Client: My target is a DUF7848 domain-containing protein from Streptomyces, and my binder is an antibody Fv.

Target: MPARSVWRFVNYTISHVSEAGVTWEIFCATFGCADSHIADRDKKCSEWAMRHTAKTDHELFRRACTDHARVTVSSLPTESPSAMPLDRA

Starting binder: VH: EVQLQQSGAELVKAGASVKLSCPASGLTFTSPEMHWVKQRPEQGLEWIGRINPRNGNTKFDPKFQGKATITADTSSNTAYLQLSSLTSEDTAVYYCAREKDAGFAYWGQGTTLTVSS VL: DIQMTQSSSSFSVSLGDRVTITCKATEDIFDSLAWYQQKPGSAPRLLISGASTLQTGVPSRFSGSGSGKDYTLSITSLQTEDVATYYCQQTEESPYTFGGGTKLEIK

Predicted starting complex, target first:
């Protein structure tokens, strides 16, 4: 006889981690140039890149924008009994 | 807690080399680049250089070129500072730091290096 | 390279004072300036980035201002825990140079 199992619905919420903010980075893509800049706004990085070009004649840059997310898990009953359970303690 | 746990104090003879470590742990909201900063008691803070661990690219203050080497081991999430041909001028506290939003938001506790003659 | 000058190496101050620490760059740094507090035996603590952005957990009595080559850190009501050395740093262009530091001392 198979054992009965008890399961619970698990709700996941994903949200932006506001205390980490958004980080903007820009990297000179010219070979051998290791210069880069980091700022809290895209415009600051773009302006830095233009100043870097004025100084060096380097023209190609790689941009990165980074934020963070938090997943919050709740083991309370779900609003839908058909929700697929992930885990039960 | 502390995300940058630097290696312990070093006492090293002049002329030798030393390699200081900065393992990073825990979740960080920072650029992956690791910076190194020197502090002598009477000279304040001096930026040595940085490494981008993604590609190994480094940048140094010209004053430290030939003196300092910065490396990283991505498998252990650790950056290293190697100082060569040690002299009394190299006696200092050395910090590793990580940048967030154009500021060094996270610092190791510092490693004291003493160079003896 | 961009040099950073803090004109005063120390200030004698009283509790409750408004204190202003200045930092001058040799070139325009376009607000790419950080302020740090350091107490003896401890690593520096970031107070302000981007010339005026107060870091999380830093008391609101600290503020940063300035532009171009000239920047200031202000403390509006000095507390005993504010006795420390303060450094500016430019992050516009490597090498990311620091100012020489300004030490606050209570009268």
């Amino acid at each position: 006889m198979p054992a009965r199992s008890v399961w619970r619905f698990v709700n996941y919420t994903i949200s932006h981690v506001s205390e980490a903010g958004v980080t903007w980075e820009i990297f000179c893509a010219t070979f051998g140039c290791a210069d880069s800049h980091i700022a809290d706004r895209d415009k600051k990085c773009s302006e830095w890149a233009m100043r870097h070009t004025a100084k060096t004649d380097h023209e190609l840059f790689r941009r990165a924008c980074t934020d963070h997310a938090r997943v919050t898990v709740s083991s309370l009953p779900t609003e839908s009994p058909s929700a697929m359970p992930l885990d039960r303690a | 807690e502390v995300q940058l746990q630097q290696s312990g104090a070093e006492l090293v003879k002049a002329g030798a080399s030393v390699k200081l470590s900065c393992p990073a742990s825990g979740l960080t909201f920072t650029s992956p680049e690791m910076h190194w900063v020197k502090q002598r008691p009477e000279q304040g803070l001096e930026w040595i250089g940085r490494i981008n661990p993604r590609n190994g690219n480094t940048k140094f203050d010209p004053k430290f070129q030939g003196k300092a080497t910065i490396t990283a081991d991505t498998s252990s999430n650790t950056a290293y500072l190697q100082l060569s041909s040690l002299t009394s001028e190299d006696t200092a506290v050395y910090y590793c730091a990580r940048e967030k939003d154009a500021g060094f938001a996270y610092w190791g506790q510092g490693t004291t290096l003493t160079v003896s003659s | 390279d961009i040099q950073m000058t803090q004109s005063s190496s120390s200030f004698s101050v009283s509790l409750g004072d408004r204190v202003t620490i200045t930092c001058k760059a040799t070139e325009d740094i376009f607000d790419s300036l950080a302020w740090y507090q350091q107490k003896p035996g401890s690593a520096p603590r970031l107070l302000i980035s981007g010339a005026s952005t107060l870091q999380t957990g830093v008391p609101s009595r600290f503020s940063g201002s300035g532009s171009g080559k000239d920047y200031t850190l202000s403390i509006t009501s000095l507390q005993t825990e504010d006795v420390a050395t303060y450094y500016c740093q430019q992050t516009e262009e490597s090498p990311y140079t620091f100012g020489g530091g300004t030490k606050l001392e209570i009268k």

What is the site like?

Consultant: Numbering each chain sequentially, antibody chains included, the site spans target strands carrying E25, F27 and S36 to A39, their neighbouring loops, and a helix bearing K44, W48 and R51. All structures and binding changes here are computed predictions, not measurements.

Client: What would you anticipate from heavy T30S and D101F with light E93N and S94Y?

Consultant: A predicted improvement, making this mutant the running best. In CDR-H3, heavy D101 only grazes the target, whereas F101 rests against target A20 and G21. In CDR-L3, light Y94 replaces a marginal contact with packing on target D35 and a hydrogen bond to S36, which heavy R50 releases. Light N93 trades a salt bridge with target K55 for a hydrogen bond to W48. Heavy position 30 has no stable contact either way. The aromatics plausibly fill empty space, but their contribution is not isolated.

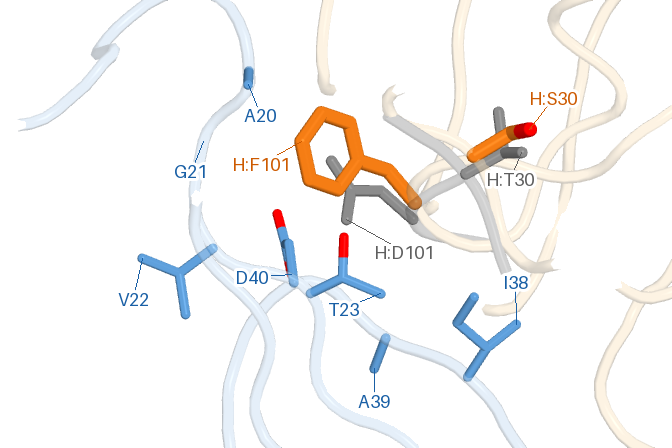
Heavy D101F and T30S with target A20 to T23 and I38 to D40, showing old side chains in gray, new ones in orange and target residues in blue. Here and below, any dashes link polar atoms that lie close in one sampled model; the description keeps to bonds found in a majority of the models.

Client: Does heavy E33H hold the target more firmly than the running best?

Consultant: Yes, more firmly in the prediction, and it is kept. Both residues, in CDR-H1, merely brush target F27 and S36. Elsewhere, heavy F101 reaches target V22, and light D31 forms a salt bridge with target K44. Removing a negative charge near an acidic stretch of target may help, though the local contacts don't explain the gain.

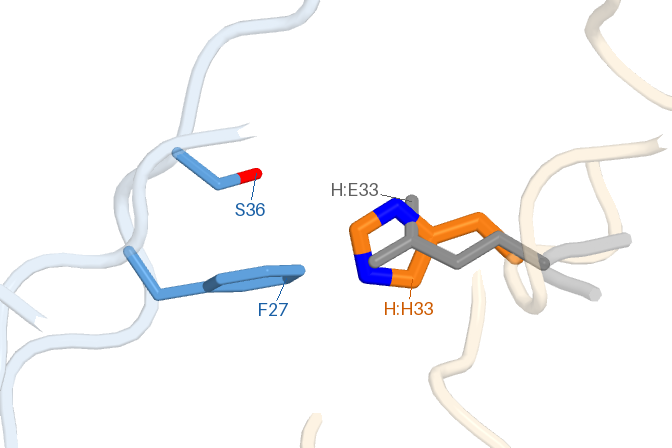
Heavy E33H beside target F27 and S36.

Client: Are heavy E99P and A105L with light F30Y a gain or a loss?

Consultant: A predicted gain, and all three carry forward. In CDR-H3, heavy P99 lies against target I38 as the glutamate does, and an uncharged ring may suit that hydrophobic partner better. Light Y30, in CDR-L1, preserves the backbone hydrogen bond to target K44 and packing on R51. Heavy position 105 stays out of contact. CDR-H1 exchanges its hold on target A20 and H68 for T23 and F27, while heavy N57 meets target A34.

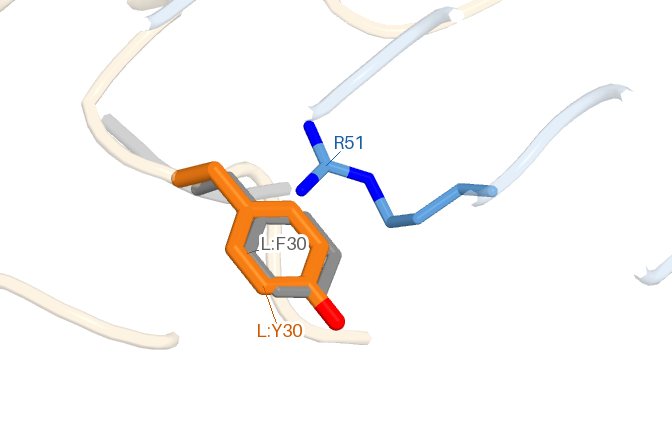
Light F30Y beside target R51.

Client: What would you expect from heavy P32A?

Consultant: A predicted decline, so proline stays. This CDR-H1 proline sits against target F27, which alanine fails to reach. Heavy S30 also loses its packing on target T23, and heavy S31 its hydrogen bond to target E25. Some packing appears elsewhere, but I infer that the rigid ring both supplies contact and positions its neighbours.

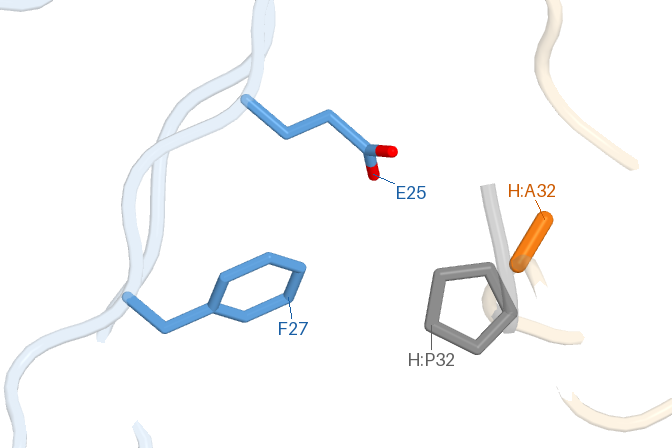
Heavy P32A with target E25 and F27.

Client: Is binding firmer with heavy F101L plus light D31Y, E92D and Y94S?

Consultant: No, it is predicted to be far weaker, and the mutant is dropped. It has no reliable bound arrangement, so I can only say what is at stake. Light D31 and E92 form salt bridges with target K44 and R51, light Y94 bonds to target S36, and heavy F101 covers target G21 and V22. Removing one acid and shortening the other could loosen the hold on the basic helix.

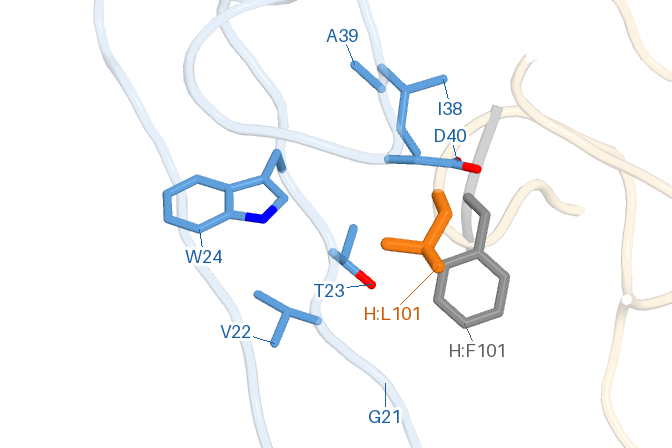
Heavy F101L, laid onto the earlier design's pose, with target G21 to W24 and I38 to D40.

Client: Gain or loss for heavy S31R and K59Y with light Y30D?

Consultant: A large predicted loss, so none is kept. In the running best, heavy S31 bonds to target E25, heavy K59 in CDR-H2 lies along target A34 and D35, and light Y30 leans on target R51. Arginine near E25 and aspartate near R51 look complementary in charge, but may fit poorly in shape. The mutant cannot be placed with confidence, leaving the cause open.

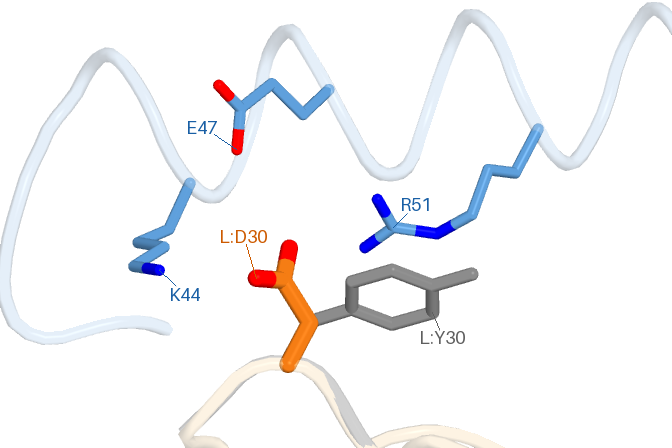
Light Y30D, laid onto the earlier design's pose, with target K44, E47 and R51.

Client: What outcome would you anticipate for heavy L27Q?

Consultant: Essentially no predicted change, and leucine remains. Neither side chain at this CDR-H1 position engages the target steadily, which probably explains why the added polarity matters so little.

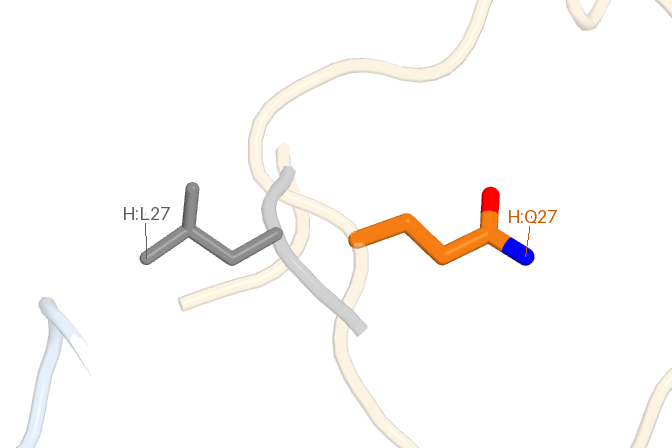
Heavy L27Q, with no target residue near enough to draw.

Client: Do heavy N52F, K59H, P99V and K100Y give a firmer hold?

Consultant: No, a far looser one is predicted, and the running best stands. Heavy F52 in CDR-H2 gains packing on target F27, and heavy V99 retains target I38, but heavy H59 scarcely reaches target A34 and D35. In CDR-H3, heavy K100's hydrogen bonds to target A20 and T23 give way to tyrosine packing on A20 and H68. Heavy S30, S31 and P32 also lose contacts. The new packing apparently cannot repay these losses.

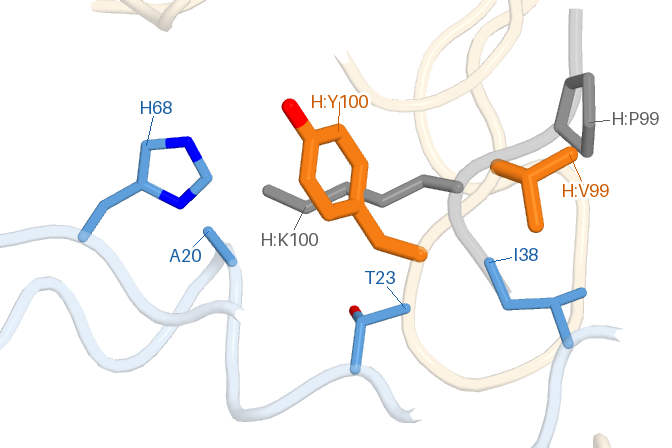
Heavy K100Y and P99V with target A20, T23, I38 and H68.

Client: Is heavy R50F with light E92W and Y94L a gain or a loss?

Consultant: A large computed loss, so it is set aside. Heavy R50 in CDR-H2 bonds to the backbone of target A34, light E92 pairs with target R51, and light Y94 bonds to target S36. Hydrophobic replacements probably cannot reproduce those polar links, although there is no dependable pose to inspect.

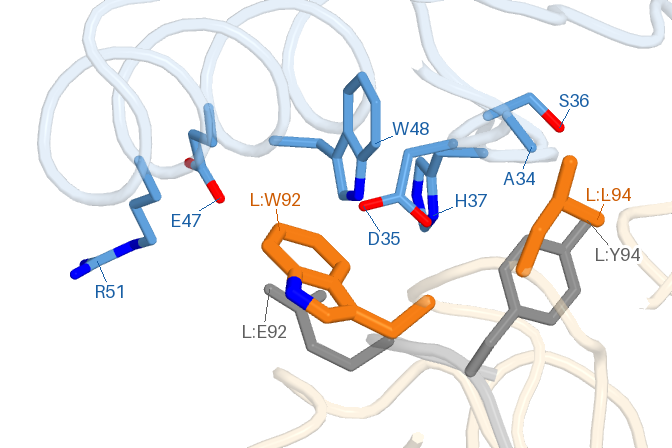
Light E92W and Y94L with target A34 to H37, W48 and R51.

Client: What would you expect from heavy F101D and A102D with light T91S and E92Y?

Consultant: A steep predicted decline, and nothing carries forward. The new contacts are too uncertain to describe. Heavy A102, in CDR-H3, ordinarily nestles against target A39 and bonds through its backbone to D40, so two new aspartates might be repelled there. Light T91 normally makes a backbone bond to target H37, which serine could preserve, but light E92Y removes the charge facing target R51.

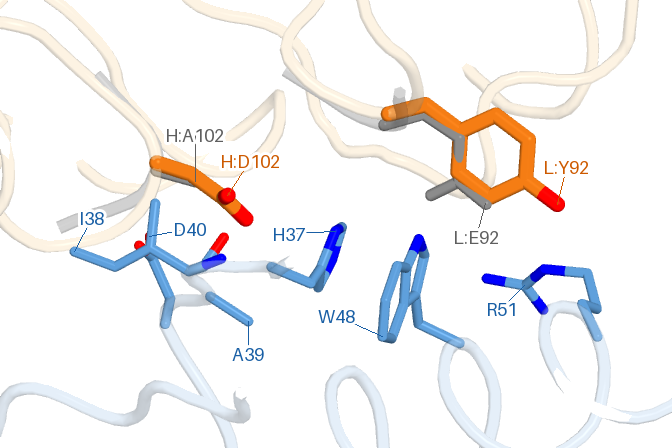
Light E92Y and heavy A102D, laid onto the earlier design's pose, with target H37 to D40, W48 and R51.

Client: Is the target held more firmly with heavy T58Y and F101T plus light T53S and T91S?

Consultant: No, about as firmly in the model, so the running best is unchanged. Heavy T101 exchanges packing on target G21 and V22 for a hydrogen bond to D40, perhaps an even trade. Light S53 in CDR-L2 and light S91 keep their bonds to target D40 and H37, respectively. Heavy position 58 only skims target A34 either way.

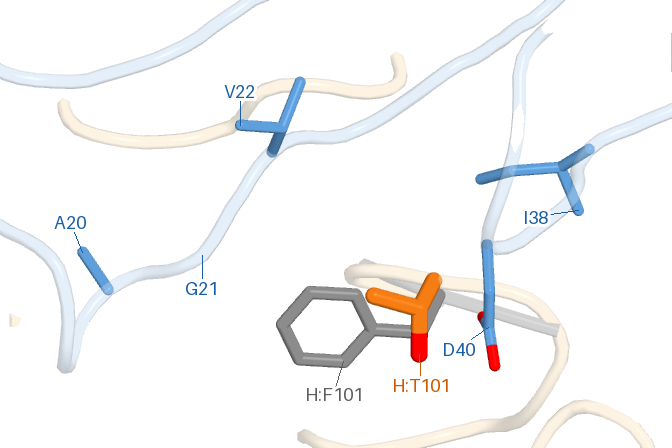
Heavy F101T with target A20 to V22, I38 and D40.

Client: Does heavy N57S count as a gain or a loss?

Consultant: Neither; it is a predicted wash and is not adopted. The shorter CDR-H2 side chain largely withdraws from target A34, and light G50 loses its backbone bond to target D40. Those contacts seem to contribute little.

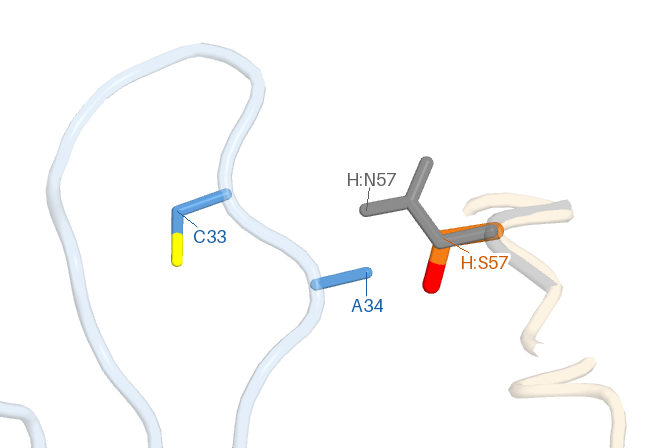
Heavy N57S beside target C33 and A34.

Client: What do you anticipate for heavy S31Y and N57V with light Y30W and S49N?

Consultant: A predicted decline, so these are left behind. Heavy Y31 loses the hydrogen bond to target E25, and light N49, in the framework, loses the one to target D40. Light W30 still lies against target R51 but lacks the backbone bond to K44, while heavy V57 hardly meets target A34. Small hydroxyl groups may suit those target acids better, though no mutation is tested alone.

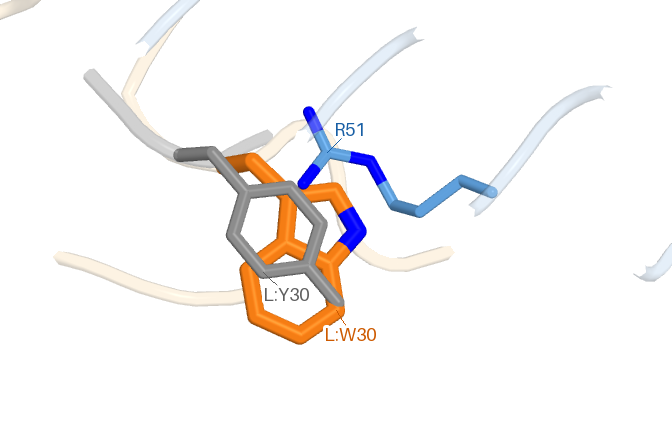
Light Y30W beside target R51.

Client: Does light E92Y by itself bind more firmly?

Consultant: No, less firmly by prediction, so glutamate stays. Tyrosine keeps the backbone bonds to target H37 and W48 and adds packing on both. However, the salt bridge with target R51 becomes a hydrogen bond, and light T91 loses its bond to target H37. Charge pairing appears to be worth more here than extra surface.

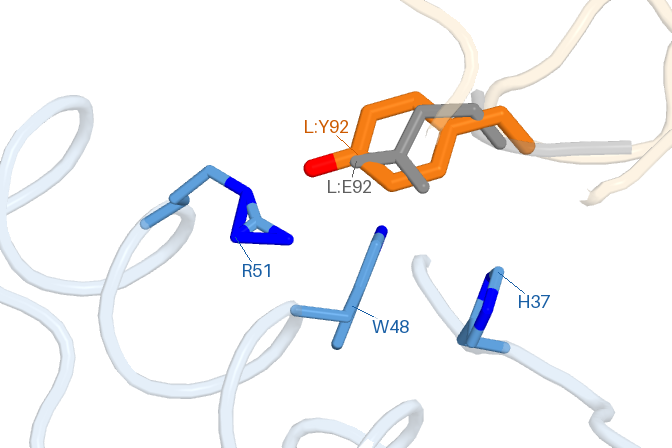
Light E92Y with target H37, W48 and R51.

Client: Gain or loss for heavy S30Y and H33Y with light Y30Q?

Consultant: A large predicted loss, and the mutant is discarded. In the running best, heavy S30 bonds to target T23 and fits against T23 and T66, while heavy H33 rests on target F27. Both tyrosines manage only glancing contacts. Light Q30 retains the contacts with target K44 and R51, so I suspect excess bulk in CDR-H1.

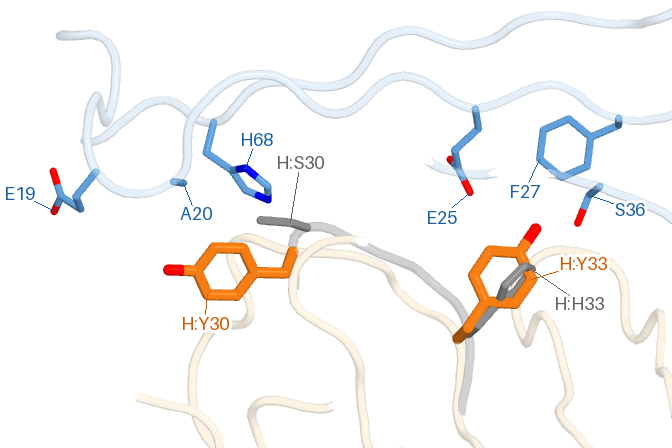
Heavy S30Y and H33Y, with the old binder laid onto the new pose, near target E25, F27, S36 and H68.

Client: Which design is best overall?

Consultant: The one carrying heavy T30S, E33H, E99P, D101F and A105L with light F30Y, E93N and S94Y. It is predicted to bind far better than the start, with moderate confidence in its interface.

Final binder: VH: EVQLQQSGAELVKAGASVKLSCPASGLTFSSPHMHWVKQRPEQGLEWIGRINPRNGNTKFDPKFQGKATITADTSSNTAYLQLSSLTSEDTAVYYCARPKFAGFLYWGQGTTLTVSS VL: DIQMTQSSSSFSVSLGDRVTITCKATEDIYDSLAWYQQKPGSAPRLLISGASTLQTGVPSRFSGSGSGKDYTLSITSLQTEDVATYYCQQTENYPYTFGGGTKLEIK

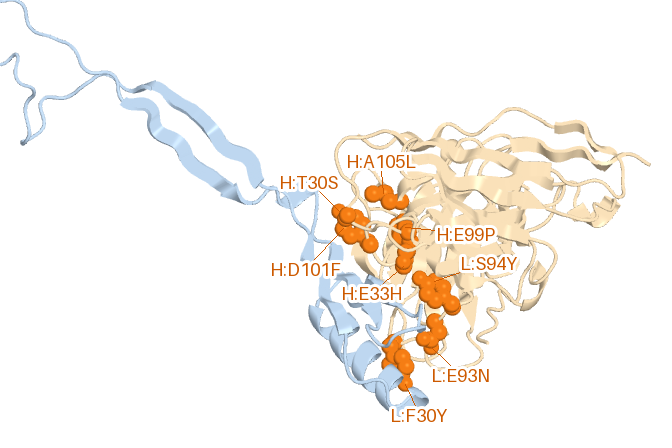
The whole final complex, with the target pale blue, the binder pale orange and side chains that differ from the start as orange spheres.

Client: What does this target want from a binder?

Consultant: On the heavy chain, the predictions favor a compact CDR-H1, with serines at 30 and 31 for target T23 and E25, and P32 and H33 against target F27. In CDR-H3, the favored design sets P99 on target I38, K100 bonding to target A20 and T23, and a small A102 by target A39 and D40. Heavy 101 seems to accept either phenylalanine packing or a threonine hydrogen bond.

On the light chain, they favor acids facing the basic helix, most clearly E92 for target R51 and more tentatively D31 for target K44. Light Y30 packs against target R51, while light S49 and Y94 offer hydroxyls to target D40 and S36.

Single mutations support heavy P32, heavy H33 and light E92; the other preferences rest on combinations. The predictions argue against bulky residues at heavy 30 and 31, acids in CDR-H3 near target D40, and giving up salt bridges merely to add aromatic surface.